# Side-chain substitutions in a minibinder against an Actinomycetota cytoplasmic protein

Target, possibly one domain of the full protein: MATAKKMAHVVQDEQALADVTKRLRRAEGQIGGILRMLDEGRSCEDVVMQLAAVSKAIDKAAFSLITAGLRECITEGKNNADDVAQQLQRLFMTMV

Starting minibinder, 83 residues: MNKEKKKEVFEEIFDLFHKAFVKLMNDKEAEIVKKAALEAIEKSETVDEAIDYLEEKSKNYDLDKLFAMARKIIRYGLEDLED

Predicted structure:
């Protein structure tokens, strides 16, 4: 395994995970539809609009996962909570 | 009415980040950014307007990273409240 600093936090909140999963499953279906639009020769404008919608859904899923992880770090007070919180902050700051 | 809910949600998430990122910002820096963000939400009709307001306000301070964090909270945490 990598160093201890590469141990990512695994979110335990089942409701948060279900919400994130649902958002991601929806985005997956939308991507499939976009691939079909390209195959059918749909306009660039139509495809880019749908790509933008997918990108927004993915960003919201990432935000939900990060906030759930931060909430757990604060609530549980685990040994490496400061390191995990800093990692989640770094990930959050890379979002557009 | 919607502005009050947006401010409540923003504060909840910002305070979570402040508590979780205690080494990233001190209390005075957090208060500066939080106050500016709440002002942006109050004076704006949309998330996009609040983000633009806060971006312009951030030019008055040397806290670019913290203001970027606040703008992302507005973007990802408050947009659903407009629907």
């Amino acid at each position: 395994m990598a160093t201890a600093k590469k141990m990512a936090h695994v979110v335990q909140d089942e409701q948060a995970l279900a919400d994130v999963t649902k958002r991601l499953r929806r985005a997956e279906g939308q991507i499939g539809g976009i691939l079909r639009m390209l195959d059918e020769g749909r306009s660039c404008e139509d495809v880019v609009m749908q790509l933008a919608a997918v990108s927004k859904a993915i960003d919201k899923a990432a935000f939900s996962l990060i906030t759930a992880g931060l909430r757990e770090c604060i609530t549980e007070g685990k040994n490496n909570a400061d390191d995990v919180a800093q990692q989640l902050q770094r990930l959050f700051m890379t979002m557009v | 009415m919607n502005k009050e809910k947006k401010k409540e949600v923003f504060e909840e998430i910002f305070d979570l980040f402040h508590k979780a990122f205690v080494k990233l910002m001190n209390d005075k820096e957090a208060e500066i950014v939080k106050k500016a963000a709440l002002e942006a939400i109050e004076k704006s009709e949309t998330v996009d307007e609040a983000i633009d307001y806060l971006e312009e306000k951030s030019k008055n301070y040397d806290l670019d990273k913290l203001f970027a964090m606040a703008r992302k909270i507005i973007r990802y945490g408050l947009e659903d409240l407009e629907d």

The target site was largely helical, with a nonpolar surface formed by F63, L70, I74, F92, M93 and M95, bordered by the charged R23, K56, D59, K60 and R71. The binder covered it with helix 1, the following loop and helix 4. All structures and effects described here were computed, and none was confirmed by experiment. Each variant was compared with the reference, the best design up to that point.

## 1. M69I

M69I was predicted to be harmless. Isoleucine lay against target F92 and M93 from helix 4, as methionine had, so a branched hydrophobic residue apparently served as well. Binder L24 lost contact with target Q89, and the starting design remained the reference.

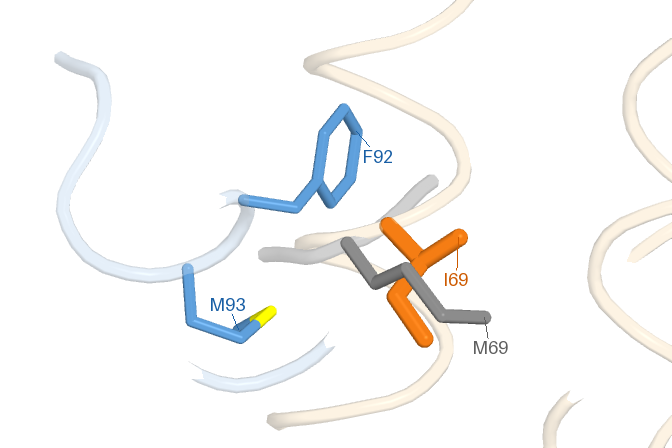
M69I beside target F92 and M93, with the old side chain gray, the new one orange and target residues blue. These views use one predicted model apiece and draw its polar contacts as dashes; the discussion ignores those that don't recur across predictions.

## 2. F21E and I73V

Together, F21E and I73V were predicted to be harmful, and the variant could not be placed reliably on the target. Binder F21, in the loop, had rested on target L70, A85 and Q89, whereas I73 in helix 4 only grazed target F63 and F92. A charge facing a mostly nonpolar patch was the likelier cause, although neither substitution was tested alone.

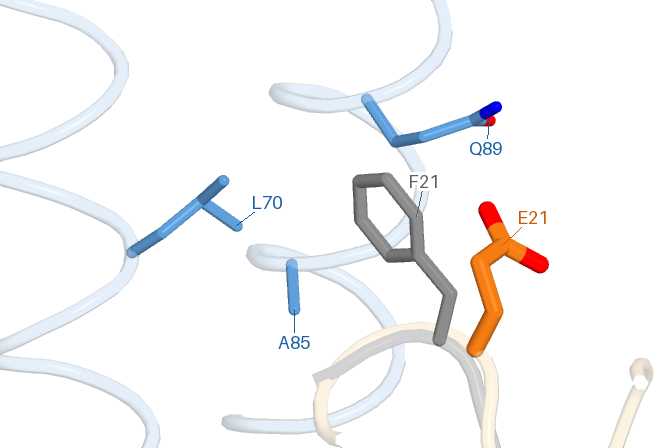
F21E with target L70, A85 and Q89.

## 3. F17W and A20M

The helix 1 pair F17W and A20M was predicted to be damaging. Tryptophan kept target L70 and F92 but exchanged T67 for I66. Methionine reached beyond alanine's partner, target I74, to L70, C73, A81 and A85. Binder M69 meanwhile lost target M93, suggesting that the added bulk disturbed the fit elsewhere.

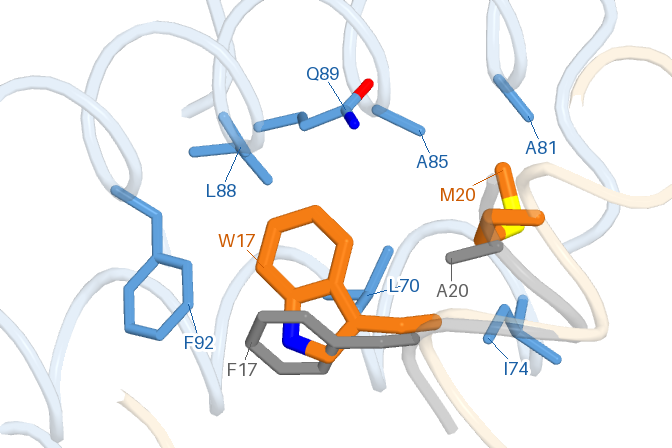
F17W and A20M among target L70, I74, A81, A85, L88, Q89 and F92.

## 4. I73R and Y76N

I73R with Y76N was predicted to be severely harmful, and no dependable binding geometry emerged. In helix 4, binder Y76 had covered target D59, F63 and M95 and hydrogen-bonded to the V96 backbone. Asparagine probably offered too little surface to replace it, while arginine would have brought a charge near target F63 and F92. Either could have been responsible.

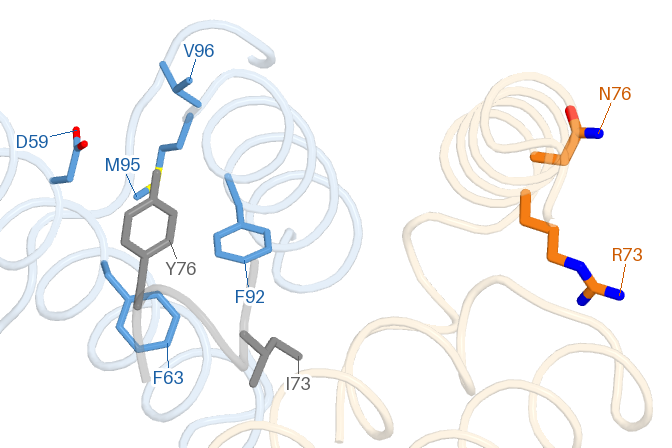
Y76N and I73R, laid onto the earlier design's pose, with target D59, F63, F92, M95 and V96.

## 5. A20I and K65F

Combining A20I and K65F was predicted to be harmful. Isoleucine added target L70 and A85 to the I74 contact. In helix 4, phenylalanine lay on target Q89 and M93, where lysine had only brushed M93. Binder M69 again lost M93, so the new packing may have displaced an existing interaction.

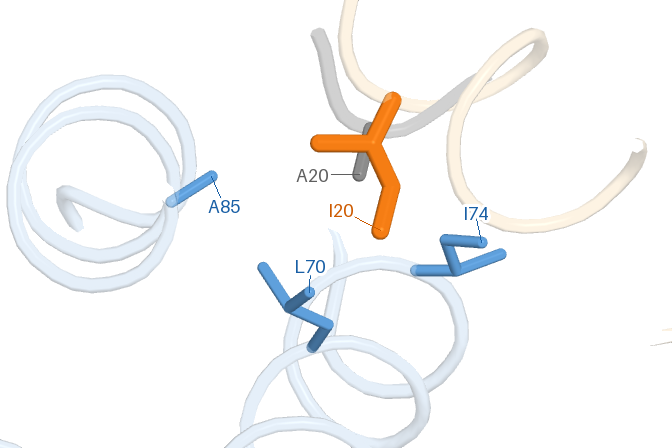
A20I with target L70, I74 and A85.

## 6. L16D and A20L

L16D and A20L were jointly predicted to be damaging. Binder L16 had packed from helix 1 against target L70, R71 and I74. Aspartate kept I74 and formed a salt bridge with R71 but gave up L70, while leucine at position 20 spread to target L70 and A85. The ion pair may have been poor compensation for lost hydrophobic packing, or position 20 may have been crowded.

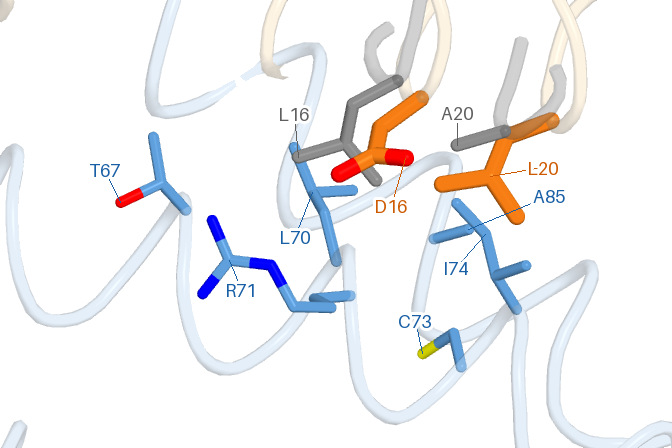
A20L and L16D near target T67, L70, R71, C73, I74 and A85.

## 7. F17L and Y76R

The variant carrying F17L and Y76R was predicted to be harmful, with its position on the target left uncertain. It removed the binder ring lying on target T67, L70 and F92 and the one covering D59, F63 and M95. Losing these broad surfaces plausibly weakened the grip of both helices.

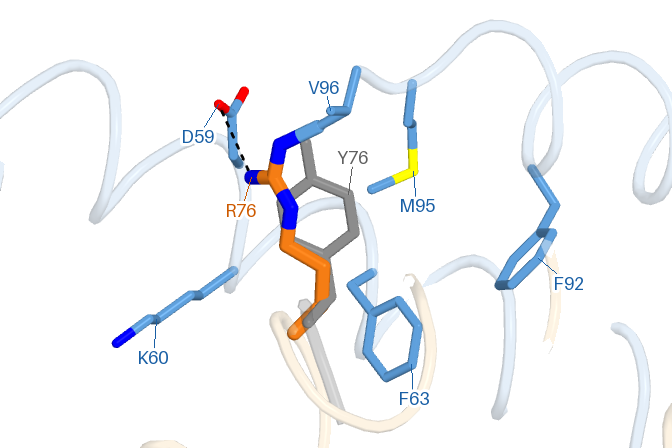
Y76R with target D59, K60, F63, F92, M95 and V96.

## 8. K72W

K72W was predicted to be advantageous and became the reference. Lysine in helix 4 had lain along target F92 and M93 and hydrogen-bonded to the M95 backbone. Tryptophan gave up M93 and that bond but spanned target D59, F63, F92, M95 and V96. Its large, flat ring probably suited this mostly hydrophobic surface better than a flexible, charged chain.

The surroundings also shifted. Binder F17 and I73 gained target F63, and binder A68 reached V96, while binder I13, F17 and L24 lost target F63, T67 and Q89, respectively.

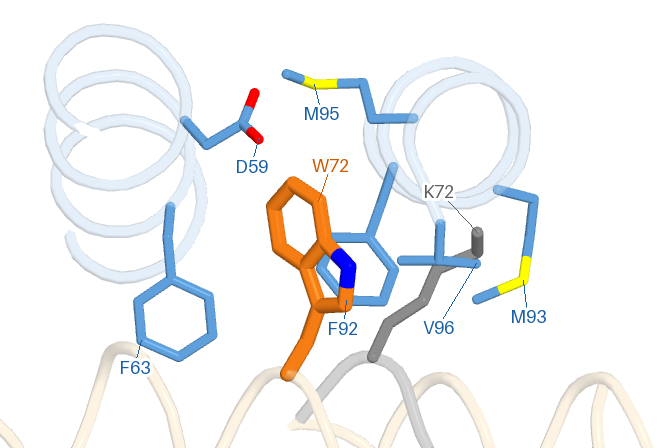
K72W with target D59, F63, F92, M93, M95 and V96.

## 9. M69L

On the new reference, M69L was predicted to be harmful. Leucine kept target F92 but lost M93. Binder F17 slid from target F63 and F92 to I66, and binder W72 left D59. Isoleucine had kept both of methionine's partners, albeit before K72W, so shape seemed to matter here as well as hydrophobicity.

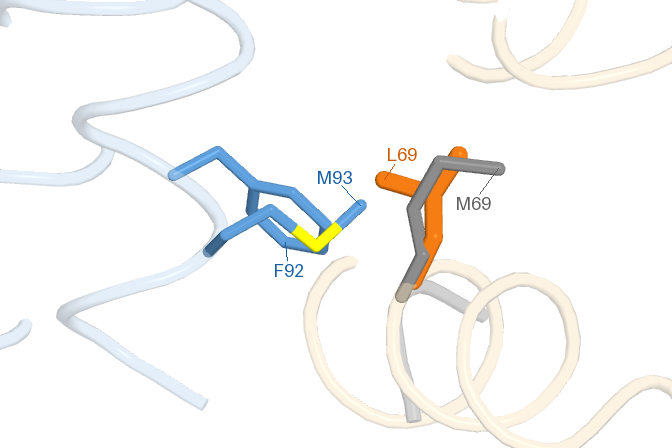
M69L beside target F92 and M93.

## 10. K23E and D80L

K23E together with D80L was predicted to be damaging. In the binder loop, glutamate hydrogen-bonded to target Q86, which lysine had scarcely reached. In helix 4, leucine packed on target K60 and F63 but forfeited aspartate's salt bridge with target R23. Binder M69 also lost target M93, and Y76 lost a backbone hydrogen bond with target K60. This basic edge may have favored an acidic partner.

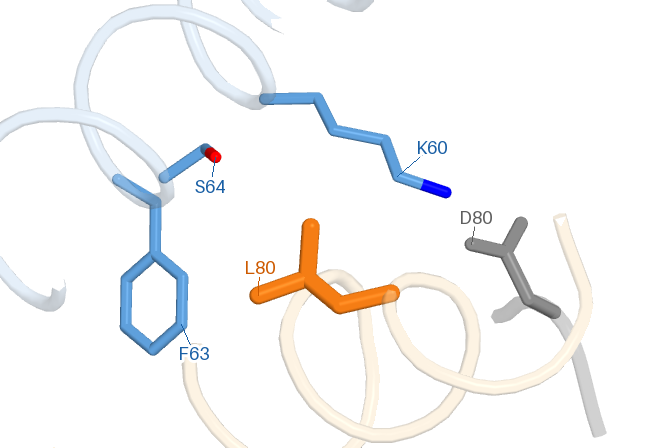
D80L with target K60, F63 and S64, the old binder being laid onto the new pose.

## 11. F17Y and E79S

F17Y and E79S were predicted to be helpful as a pair, and both were carried forward. Tyrosine retained target L70 and F92 and traded F63 for packing and a hydrogen bond with T67. In helix 4, serine hydrogen-bonded to target K60, which glutamate had only skimmed. Binder I13 regained target F63, and D80 formed a salt bridge with target K60. Both new hydroxyl groups thus found polar partners, although their contributions could not be separated.

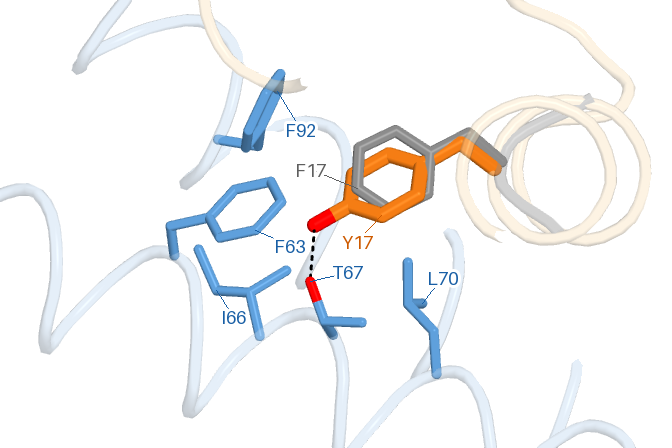
F17Y with target F63, I66, T67, L70 and F92.

## 12. W72L

Taken alone, W72L was predicted to be harmful. Leucine held target F92, M95 and V96 but reached neither D59 nor F63. Binder Y76 picked up target M95, but binder F21, L24 and A68 lost target L88, M93 and V96, respectively. Hydrophobicity without tryptophan's breadth appeared insufficient.

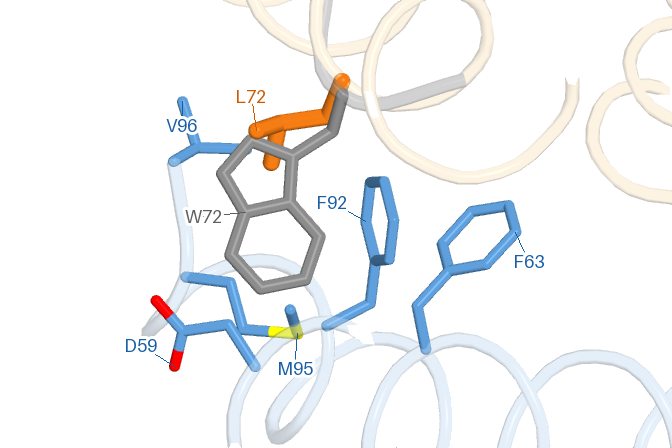
W72L with target D59, F63, F92, M95 and V96.

## 13. K23S and I51V

K23S with I51V was predicted to be advantageous, giving a new reference. Neither binder position had contacted the target consistently. Serine in the loop now just reached target Q89, and valine in helix 3 still had no stable target partner. The contacts did not explain the gain.

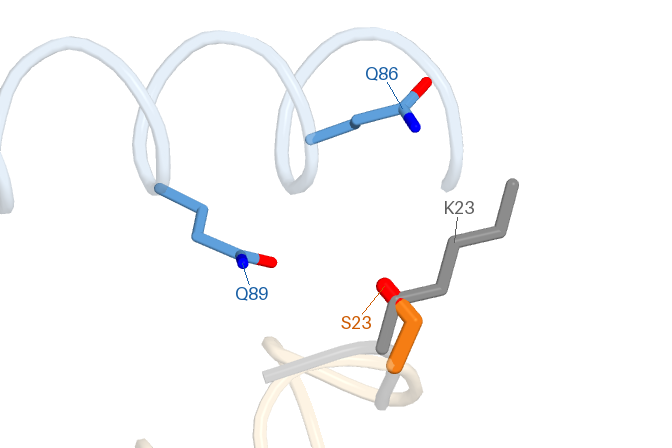
K23S near target Q86 and Q89.

## 14. I73F and Y76I

I73F and Y76I were predicted to be tolerated together, and the reference stood. Phenylalanine added target F92 to isoleucine's contact with F63. At position 76, isoleucine kept the packing on target D59, K60 and F63 but lost the hydrogen bonds with D59 and K60. Binder Y17 and L24 gained target I66 and Q89, respectively, while A68 lost V96. Extra packing may have offset the lost polar interactions.

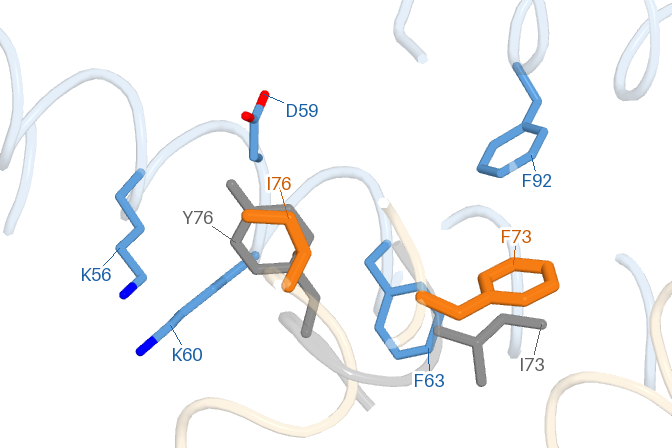
Y76I and I73F with target K56, D59, K60, F63 and F92.

## 15. E12D and Y17I

The pairing of E12D and Y17I was predicted to be highly damaging. Aspartate in helix 1 formed a salt bridge with target R71, which glutamate had hardly approached. Isoleucine, however, kept only target F92, losing L70 and T67 along with the hydrogen bond. Binder M69, W72 and I73 also lost target M93, D59 and F63, respectively. Removal of the ring seemed the likelier cause, though it was not isolated.

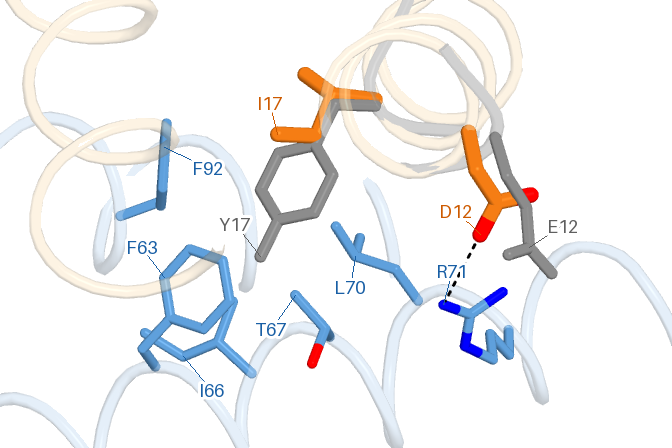
Y17I and E12D with target F63, I66, T67, L70, R71 and F92.

## 16. W72V and D80Y

W72V alongside D80Y was predicted to be harmful. Valine retained target F63, F92 and V96 but lost D59 and M95. Tyrosine found no lasting partner in place of aspartate's salt bridges with target R23 and K60. Binder Y76 gained target M95, while M69 lost M93. Both substitutions removed interactions, and both may have contributed.

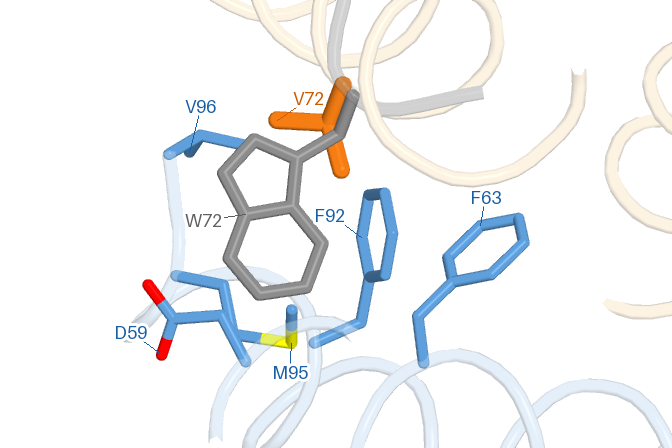
W72V with target D59, F63, F92, M95 and V96.

## The resulting design and what the target favored

The best design was variant 13, carrying F17Y, K23S, I51V, K72W and E79S. Its interface was modelled with confidence and predicted to be far better than that of the starting design.

Final sequence: MNKEKKKEVFEEIFDLYHKAFVSLMNDKEAEIVKKAALEAIEKSETVDEAVDYLEEKSKNYDLDKLFAMARWIIRYGLSDLED

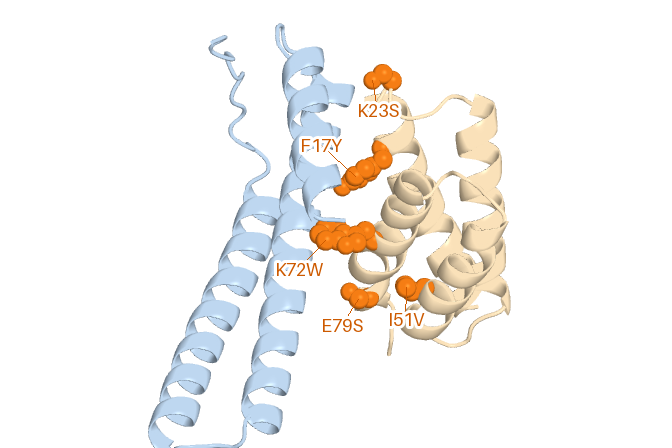
The final complex, with the target pale blue, the binder pale orange and side chains that differ from the start as orange spheres.

The predictions favored aromatic residues on both binder helices. Tryptophan at position 72, bridging target F63, F92, M95 and V96, had the clearest support from single substitutions. At position 17, the best design had tyrosine packing on target L70 and F92 and bonding to T67. Hydrophobic L16, F21, M69 and I73 completed the binder's contact surface, and every variant that broke the contact between position 69 and target M93 fared worse. At the charged edge, the preferred design placed S79 and D80 against target K60, with D80 also meeting target R23. Binder position 76 accepted tyrosine or, alongside I73F, isoleucine.

The predictions disfavored smaller aliphatic residues at binder position 72 and leucine at 69. On the weaker evidence of paired substitutions, they also argued against enlarging A20, losing the ring at 17 or the acid at 80, placing charges at 16, 21, 73 or 76, and using asparagine at 76.